# Shaping an antibody against a Xanthomonas LprI family protein

The surface this antibody covers consists of a stretch of helix, the loop that follows it, and loop residues near the end of the target chain. The target is a lysozyme inhibitor LprI family protein from Xanthomonas, possibly a single domain of it, and the binder is an antibody Fv.

Target sequence: MDLATTAQSNACWTKEVAQSQAHLNDYLQAARTRALTDFGLSADAFDAAQAAWRTYSERQCGNVRVLWGTASVALAKAASCRVDLNDQRSHDLWKSYLTYADRTPSIMPEPALRSGK

Starting design: VH: EVQLQESGPSLVKPSQTLSLTCSVTGDSITRGLWSWIRKFPGNKLEYMGYINTDGETGYHPSLKSRISITRDTSKNQYYLQLNSVTTEDTATYYCARNPSHYWGQGTSVTVSS VL: DIVLTQSPATLSVTPGDSVSLSCRASQSVIPFLHWYQQKSHESPRLLIKYANTRVSGIPSRFSGSGSGTDFTLSINSVETEDFGMYFCQQTFSFPPTFGGGTKLEIK

The predicted pose of the binder on its target:
């Protein structure tokens, strides 16, 4: 990621956040479908867990932004937090709902974690 | 190994209620999605409905007014009740488990006077 | 409801032939499309789950492919035990629906 200017850095991170969110939405839709149709989980149970995660993630990345408040890098730190949590959630959903107990290839590809953590 | 077995009458008169039992061994019916599916003469399959881990049900819209799926977790059985049957309900009825797609052997039900 | 259209309705072949059975969905269902075999007086048997994953114990001559709305079940070198009915099923949207079936019969 090119960090040559603040405006260029912010534009790059906006794109990364949008990509991580779209990626999470894909895995969320597939995981929810499988949870309901294959495992018999109620929609309320699935949706409540996702809502709790969303609340957690918003609070966590909000705290990260406050921590860096006046620093020129504060928006990048908050964006990185969002991308990292989105990517981890995609992976957790994949592991919980989109794999098999045996060595059968998973229903969807294992989601890549963004480099740099 | 999960096994499912349907039981109930093979003949039901029009306007009566069809009642079927699915007996399950090898796993608890409190885990997974447990379904009723029927096959009409002419090889058309129809998904009728389910009961899930929480005991919640979902029904095919065309059957919603006259279908009921219930369970007895102590007997590890779940049930189909179809009210006000007509000859168009003549079919082979299967119980089935998702996601593993285990099926019972099926039971033939004829609706006739 | 999502409509699944299977073609052809009947496929007459000689053992040893390779065949393809088509299933077309009225909207995208990927990857939630499954293939079943049903022989006379038997319950359906799941062959392929999630479009392309062969179920344990199913012979390697069976394979599934497709994306979006167009799905194919392929049988490489049909054997005598393969004759019977084949159904596709979607579980993407409630209610799950089945195709009308393809009968595979001996020529």
């Amino acid at each position: 990621m090119d960090l040559a200017t603040t405006a260029q850095s912010n534009a790059c991170w906006t794109k990364e956040v949008a990509q991580s969110q779209a990626h999470l939405n894909d895995y969320l839709q597939a995981a929810r479908t499988r949870a309901l149709t294959d495992f018999g989980l109620s929609a309320d149970a699935f949706d409540a867990a996702q809502a709790a995660w969303r609340t957690y993630s918003e609070r966590q990345c909000g705290n990260v932004r406050v921590l860096w408040g006046t620093a020129s890098v504060a928006l990048a730190k908050a964006a990185s937090c969002r991308v990292d949590l989105n990517d981890q959630r995609s992976h957790d959903l994949w592991k919980s709902y989109l794999t098999y107990a045996d060595r059968t290839p998973s229903i969807m590809p294992e989601p890549a974690l963004r480099s740099g953590k | 190994e999960v096994q499912l077995q349907e039981s109930g009458p093979s003949l039901v008169k029009p306007s009566q209620t069809l009642s079927l039992t699915c007996s399950v061994t090898g796993d608890s019916i409190t885990r997974g999605l447990w379904s009723w599916i029927r096959k009409f003469p002419g090889n058309k399959l129809e998904y009728m409905g389910y009961i899930n881990t929480d005991g919640e049900t979902g029904y095919h819209p065309s059957l919603k007014s006259r279908i009921s799926i219930t369970r007895d977790t102590s007997k590890n059985q779940y049930y189909l009740q179809l009210n006000s049957v007509t000859t168009e309900d003549t079919a082979t009825y299967y119980c089935a488990r998702n996601p593993s797609h285990y099926w019972g052997q099926g039971t033939s039900v004829t609706v006739s006077s | 409801d999502i409509v699944l259209t299977q073609s052809p309705a009947t496929l007459s072949v000689t053992p040893g032939d390779s065949v393809s059975l088509s299933c077309r969905a009225s909207q995208s269902v990927i990857p939630f499309l499954h293939w079943y075999q049903q022989k006379s007086h038997e319950s359906p048997r799941l062959l392929i789950k999630y479009a392309n994953t062969r179920v344990s114990g199913i012979p390697s001559r069976f394979s599934g492919s497709g994306s979006g709305t167009d799905f194919t079940l392929s049988i490489n070198s049909v054997e005598t035990e393969d004759f019977g009915m084949y159904f596709c099923q979607q579980t993407f949207s409630f209610p799950p629906t089945f195709g009308g079936g393809t009968k595979l019969e001996i020529k």

All structures and outcomes here come from computation, and none from experiment. Numbering runs sequentially along each chain rather than following an antibody scheme. Binder positions are marked heavy or light, and residues named without a chain, such as G40, belong to the target.

At the outset, the heavy chain meets T37, D38, G40 and S42, while the light chain meets A30, T33, R34, D38, Y100 and I107. Each mutant is built on and compared with the baseline, the best design so far.

## Heavy L to A at position 33

This CDR-H1 leucine rests against T37 and G40. What happens when it shrinks to alanine?

Result: The mutant ranks lower, and its placement on the target is uncertain. A methyl group probably cannot fill the space that leucine occupies.

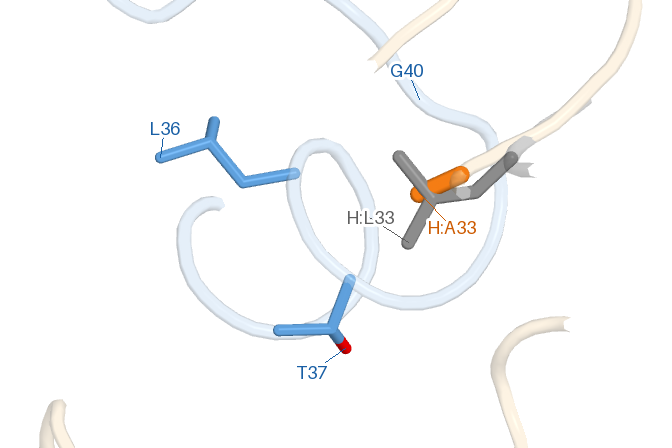
Heavy L to A at position 33 near L36, T37 and G40, with the old side chain gray, the new one orange and target residues blue. Only one of the repeated predictions is pictured each time, with dashes for its possible hydrogen bonds; the discussion ignores those that don't recur across predictions.

## Light Y to T at position 50

This CDR-L2 tyrosine hydrogen-bonds to D38 and lies against Y100 and I107. How does threonine compare?

Result: Predicted affinity falls, and no reliable binding geometry emerges. Threonine keeps a hydroxyl but likely lacks the ring's reach and flat surface.

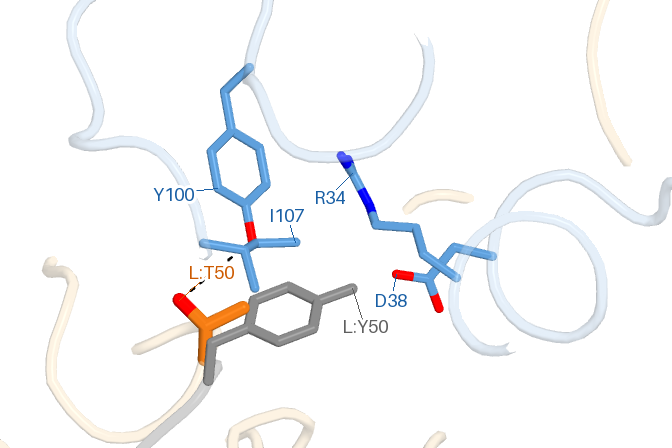
Light Y to T at position 50, with R34, D38, Y100 and I107.

## Heavy N to D at position 52

This CDR-H2 asparagine touches G40 and hydrogen-bonds to its backbone. What does the similarly shaped aspartate do?

Result: It gives a poorer predicted binder with no dependable pose. Aspartate adds a negative charge and cannot donate a hydrogen bond, which may suit the loop backbone badly.

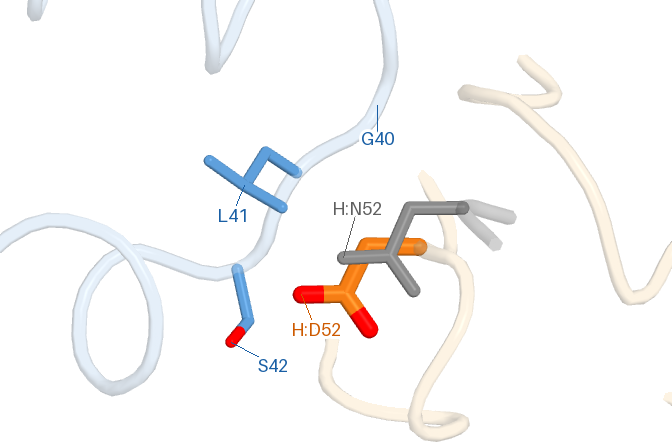
Heavy N to D at position 52, beside G40, L41 and S42.

## Light Y to S at position 50

The tyrosine links D38 with Y100 and I107. How does serine fare in its place?

Result: The mutant ranks lower and cannot be placed with confidence. As with threonine, a hydroxyl so near the backbone probably cannot span this site.

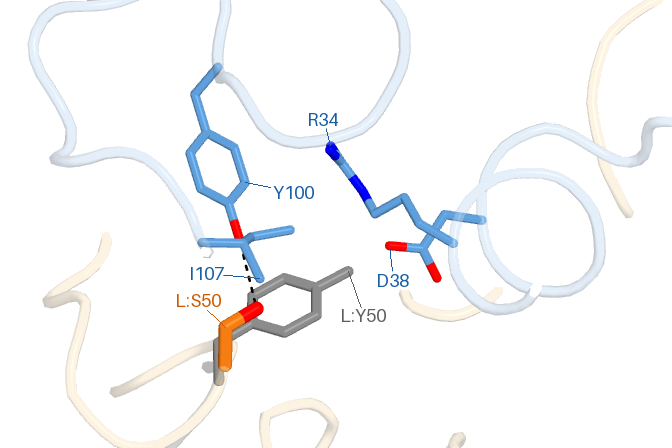
Light Y to S at position 50, among R34, D38, Y100 and I107.

## Heavy L to S at position 33

Leucine offers T37 and G40 a nonpolar surface. What follows from a small, polar serine?

Result: Predicted affinity falls and the pose is unclear. Together with alanine, this suggests that the site needs leucine's bulk.

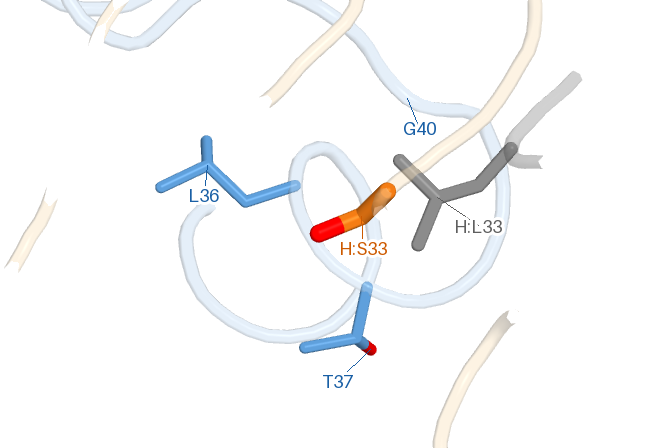
Heavy L to S at position 33, near L36, T37 and G40.

## Light F to I at position 32

This CDR-L1 phenylalanine covers A30, T33 and R34 on the helix. How does isoleucine, also hydrophobic, compare?

Result: The mutant is a poorer predicted binder, without a trustworthy pose. A broad ring probably covers the helix better than a short, branched chain.

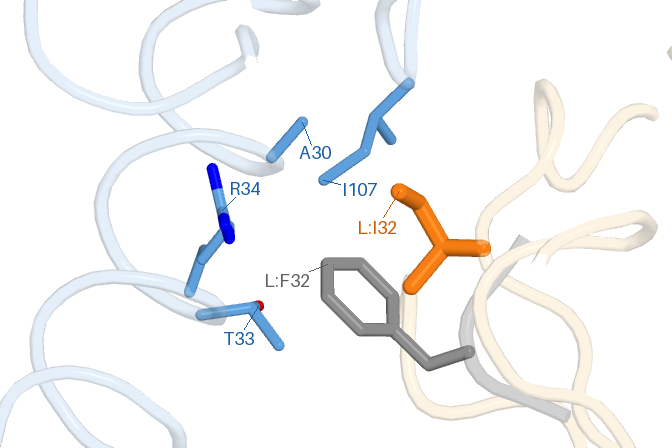
Light F to I at position 32, with A30, T33, R34 and I107.

## Light K to N at position 49

This framework lysine leans on Y100. What does shortening it to asparagine do?

Result: The mutant ranks about the same, so lysine stays. Asparagine makes no lasting contact with the target, suggesting that the lysine contact contributes little.

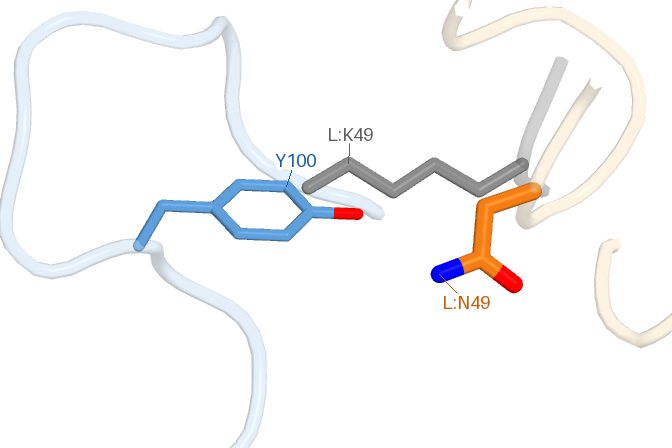
Light K to N at position 49, beside Y100.

## Light F to Y at position 92

This CDR-L3 phenylalanine only grazes Q29 and T33. What comes of adding a hydroxyl?

Result: Predicted affinity is essentially unchanged, and the baseline stands. Tyrosine settles against Q29, a contact that appears to add little.

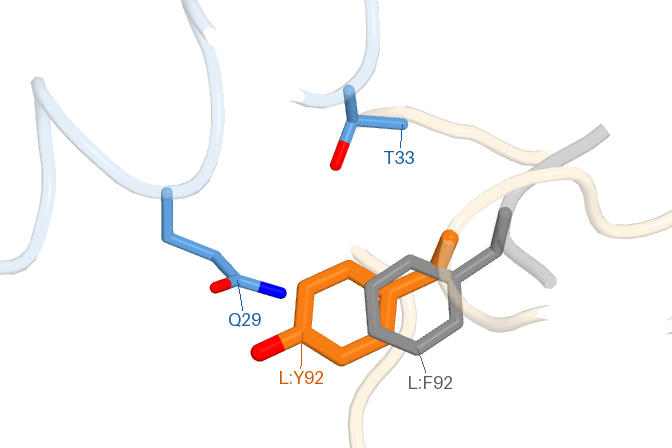
Light F to Y at position 92, near Q29 and T33.

## Heavy T to M at position 53 and D to Q at position 54

In CDR-H2, the threonine touches G40 and hydrogen-bonds to its backbone through both main chain and side chain. The aspartate hydrogen-bonds to S42. What happens with longer, uncharged residues at both positions?

Result: The mutant ranks higher and becomes the baseline. Methionine lies against G40 and L41, while glutamine just brushes S42. Added nonpolar contact or the removal of a charge may outweigh the lost hydrogen bonds, but neither mutation can be credited alone.

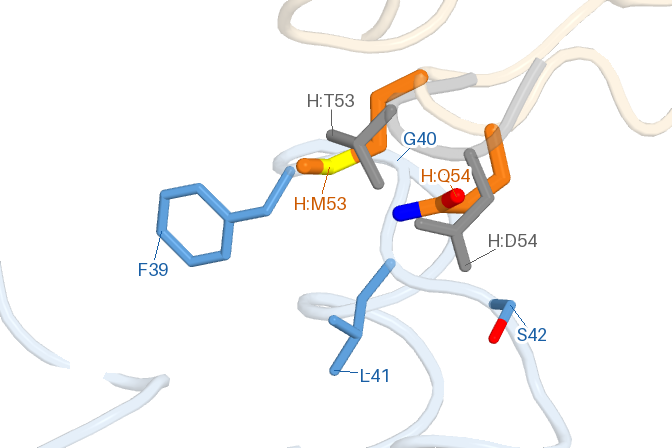
Heavy T to M at position 53 and D to Q at position 54, along F39, G40, L41 and S42.

## Light Y to L at position 50

In this baseline, the tyrosine hydrogen-bonds to D38 and touches I107. How does leucine perform?

Result: Predicted affinity falls sharply, with no credible pose. Leucine supplies bulk but has neither a flat ring nor a polar group for D38, and either absence could matter.

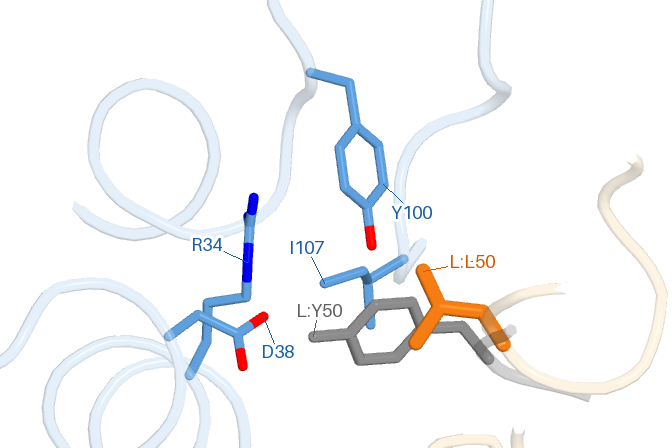
Light Y to L at position 50, with R34, D38, Y100 and I107.

## Light Y to H at position 50

The same tyrosine still meets D38 and I107. How does histidine perform?

Result: The mutant is a better predicted binder and takes over as the baseline. Histidine hydrogen-bonds to both D38 and Y100 and nestles against R34, Y100 and I107. Elsewhere, heavy N98 gains a hydrogen bond to the T37 backbone. A flat ring with polar atoms seems to be what counts: threonine, serine and leucine lack one, and histidine's has nitrogens able to serve separate partners.

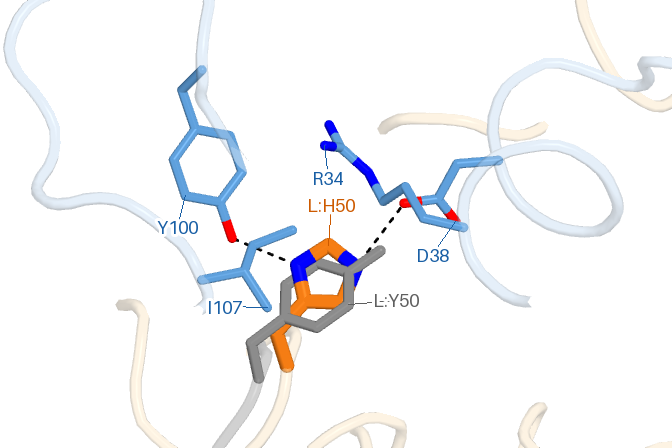
Light Y to H at position 50, among R34, D38, Y100 and I107.

## Heavy N to G at position 52 and light K to T at position 49

The asparagine now simply rests on G40, and the lysine on Y100. What if both are cut back?

Result: The mutant ranks far lower, and its pose is unresolved. Earlier single mutations make heavy position 52 the likelier cause, though this pairing cannot establish that.

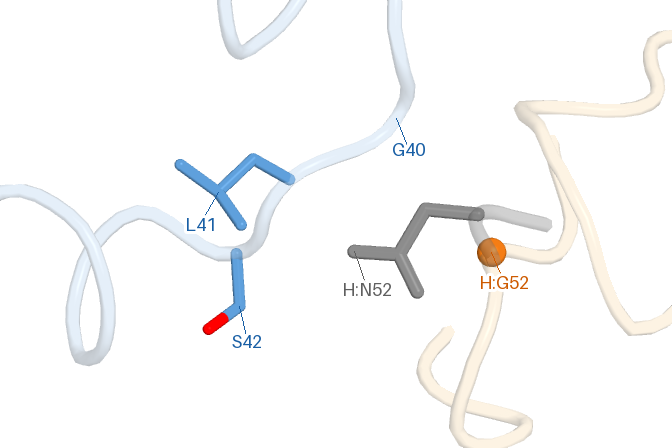
Heavy N to G at position 52, with G40, L41 and S42.

## Heavy G to S at position 32 and L to F at position 33

The glycine skims F39 and G40, and the leucine contacts T37 and G40. What does enlarging both do?

Result: The mutant is a much poorer predicted binder, with no convincing placement. Crowding against the target is plausible, and either mutation could be responsible.

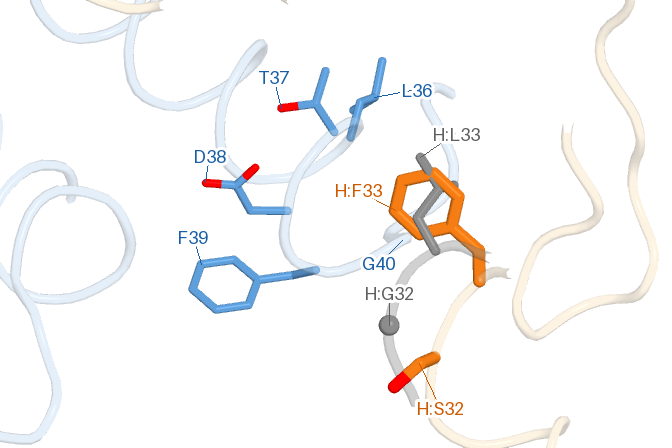
Heavy G to S at position 32 and L to F at position 33, facing L36 through G40.

## Light F to N at position 92

In the current baseline, this phenylalanine contacts Q29. How does a smaller, polar asparagine compare?

Result: Predicted affinity rises, and the mutation is carried forward. Asparagine makes only glancing contact with T33, so the contacts do not explain the gain.

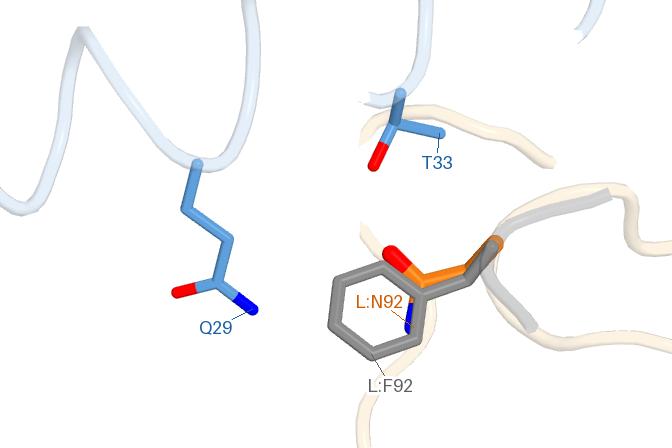
Light F to N at position 92, near Q29 and T33.

## Heavy L to I at position 33

Leucine still sits against T37 and G40. What happens with its isomer?

Result: The mutant ranks much lower and has no well-defined pose. Isoleucine has the same size but branches nearer the backbone, so shape appears to matter here as well as bulk.

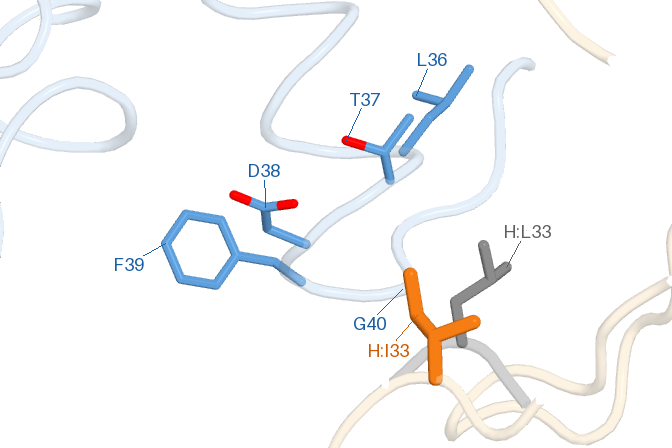
Heavy L to I at position 33, facing L36 through G40.

## Heavy N to L at position 52 and light T to Y at position 53

The asparagine touches G40, while the CDR-L2 threonine contacts Y100 and hydrogen-bonds to it. What do leucine and tyrosine bring?

Result: Predicted affinity falls steeply, and the complex cannot be modelled reliably. Leucine removes a polar amide and tyrosine may crowd Y100, but their effects cannot be separated.

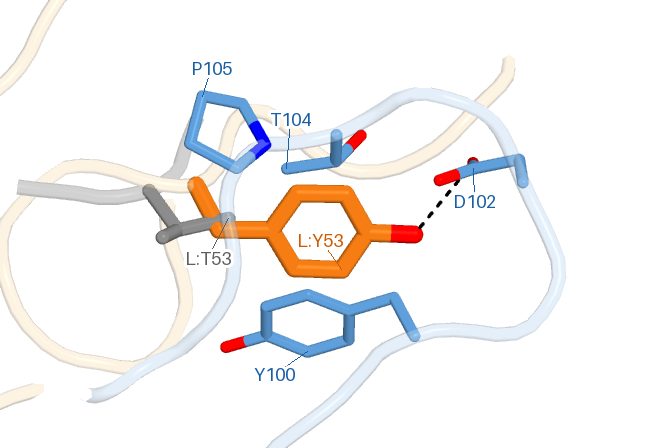
Light T to Y at position 53, with Y100, D102, T104 and P105.

## Heavy H to D at position 101

This CDR-H3 histidine has no persistent contact with the target. What does a negative charge do here?

Result: The ranking holds about level, and histidine is retained. Aspartate also stays out of contact, which probably explains the indifference.

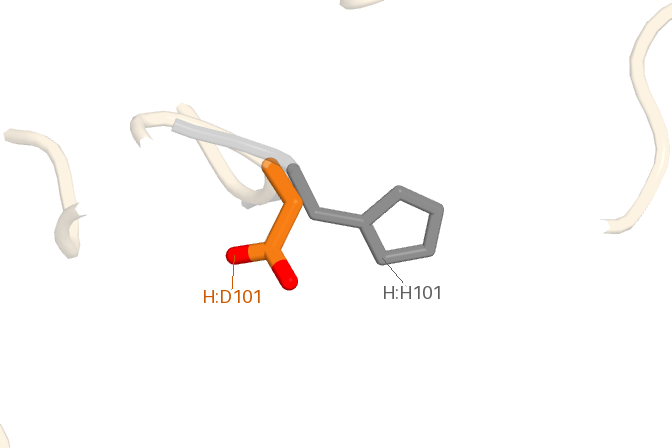
Heavy H to D at position 101, with no target residue close enough to be drawn.

## Light P to L at position 96

This CDR-L3 proline has no persistent contact with the target. What does leucine do here?

Result: The mutant ranks higher and becomes the baseline. Leucine reaches T37, light T91 gains a hydrogen bond to T37 through its backbone, and light F94 now lies against L36 and T37. Replacing proline may both add nonpolar reach and let the loop settle onto the helix.

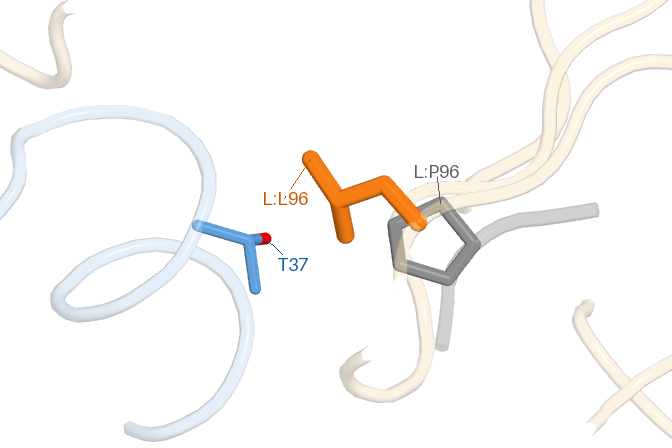
Light P to L at position 96, beside T37.

## The best design and what this target wants

The best design carries heavy M53 and Q54 with light H50, N92 and L96. It ranks far higher than the start, and its predicted interface is moderately confident.

Final design: VH: EVQLQESGPSLVKPSQTLSLTCSVTGDSITRGLWSWIRKFPGNKLEYMGYINMQGETGYHPSLKSRISITRDTSKNQYYLQLNSVTTEDTATYYCARNPSHYWGQGTSVTVSS VL: DIVLTQSPATLSVTPGDSVSLSCRASQSVIPFLHWYQQKSHESPRLLIKHANTRVSGIPSRFSGSGSGTDFTLSINSVETEDFGMYFCQQTNSFPLTFGGGTKLEIK

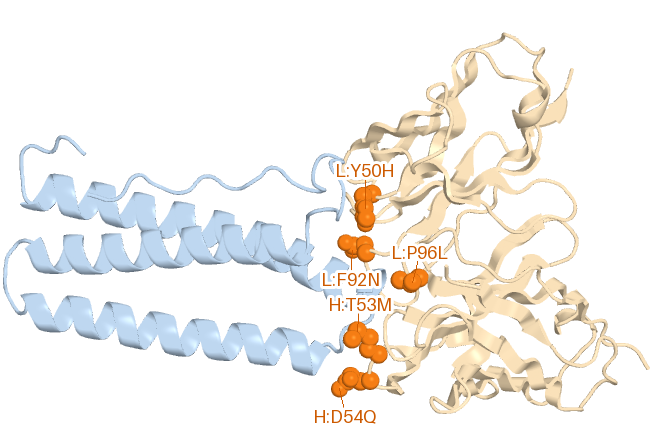
The whole final complex, with the target pale blue, the binder pale orange and side chains that differ from the start as orange spheres.

On the helix, the predictions favor closely fitted nonpolar side chains: heavy L33 and light L96 at T37, and the ring of light F32 across A30, T33 and R34. Between D38, Y100 and I107, they favor a flat ring that can hydrogen-bond, with histidine the best residue tried at light position 50.

Along the G40 loop, they favor keeping heavy N52 and pairing heavy M53 with Q54. In the final model, the backbones of heavy G32 and M53 hydrogen-bond to those of F39 and G40, respectively. Light position 92 does best with asparagine, for unclear reasons, while light 49 and heavy 101 tolerate the single mutations tried. Heavy E56 lies near the like-charged D44, a possible repulsion that remains untested.

The predictions argue against shrinking or reshaping heavy L33, swapping the rings at light 32 or 50 for nonaromatic side chains, and placing aspartate at heavy 52.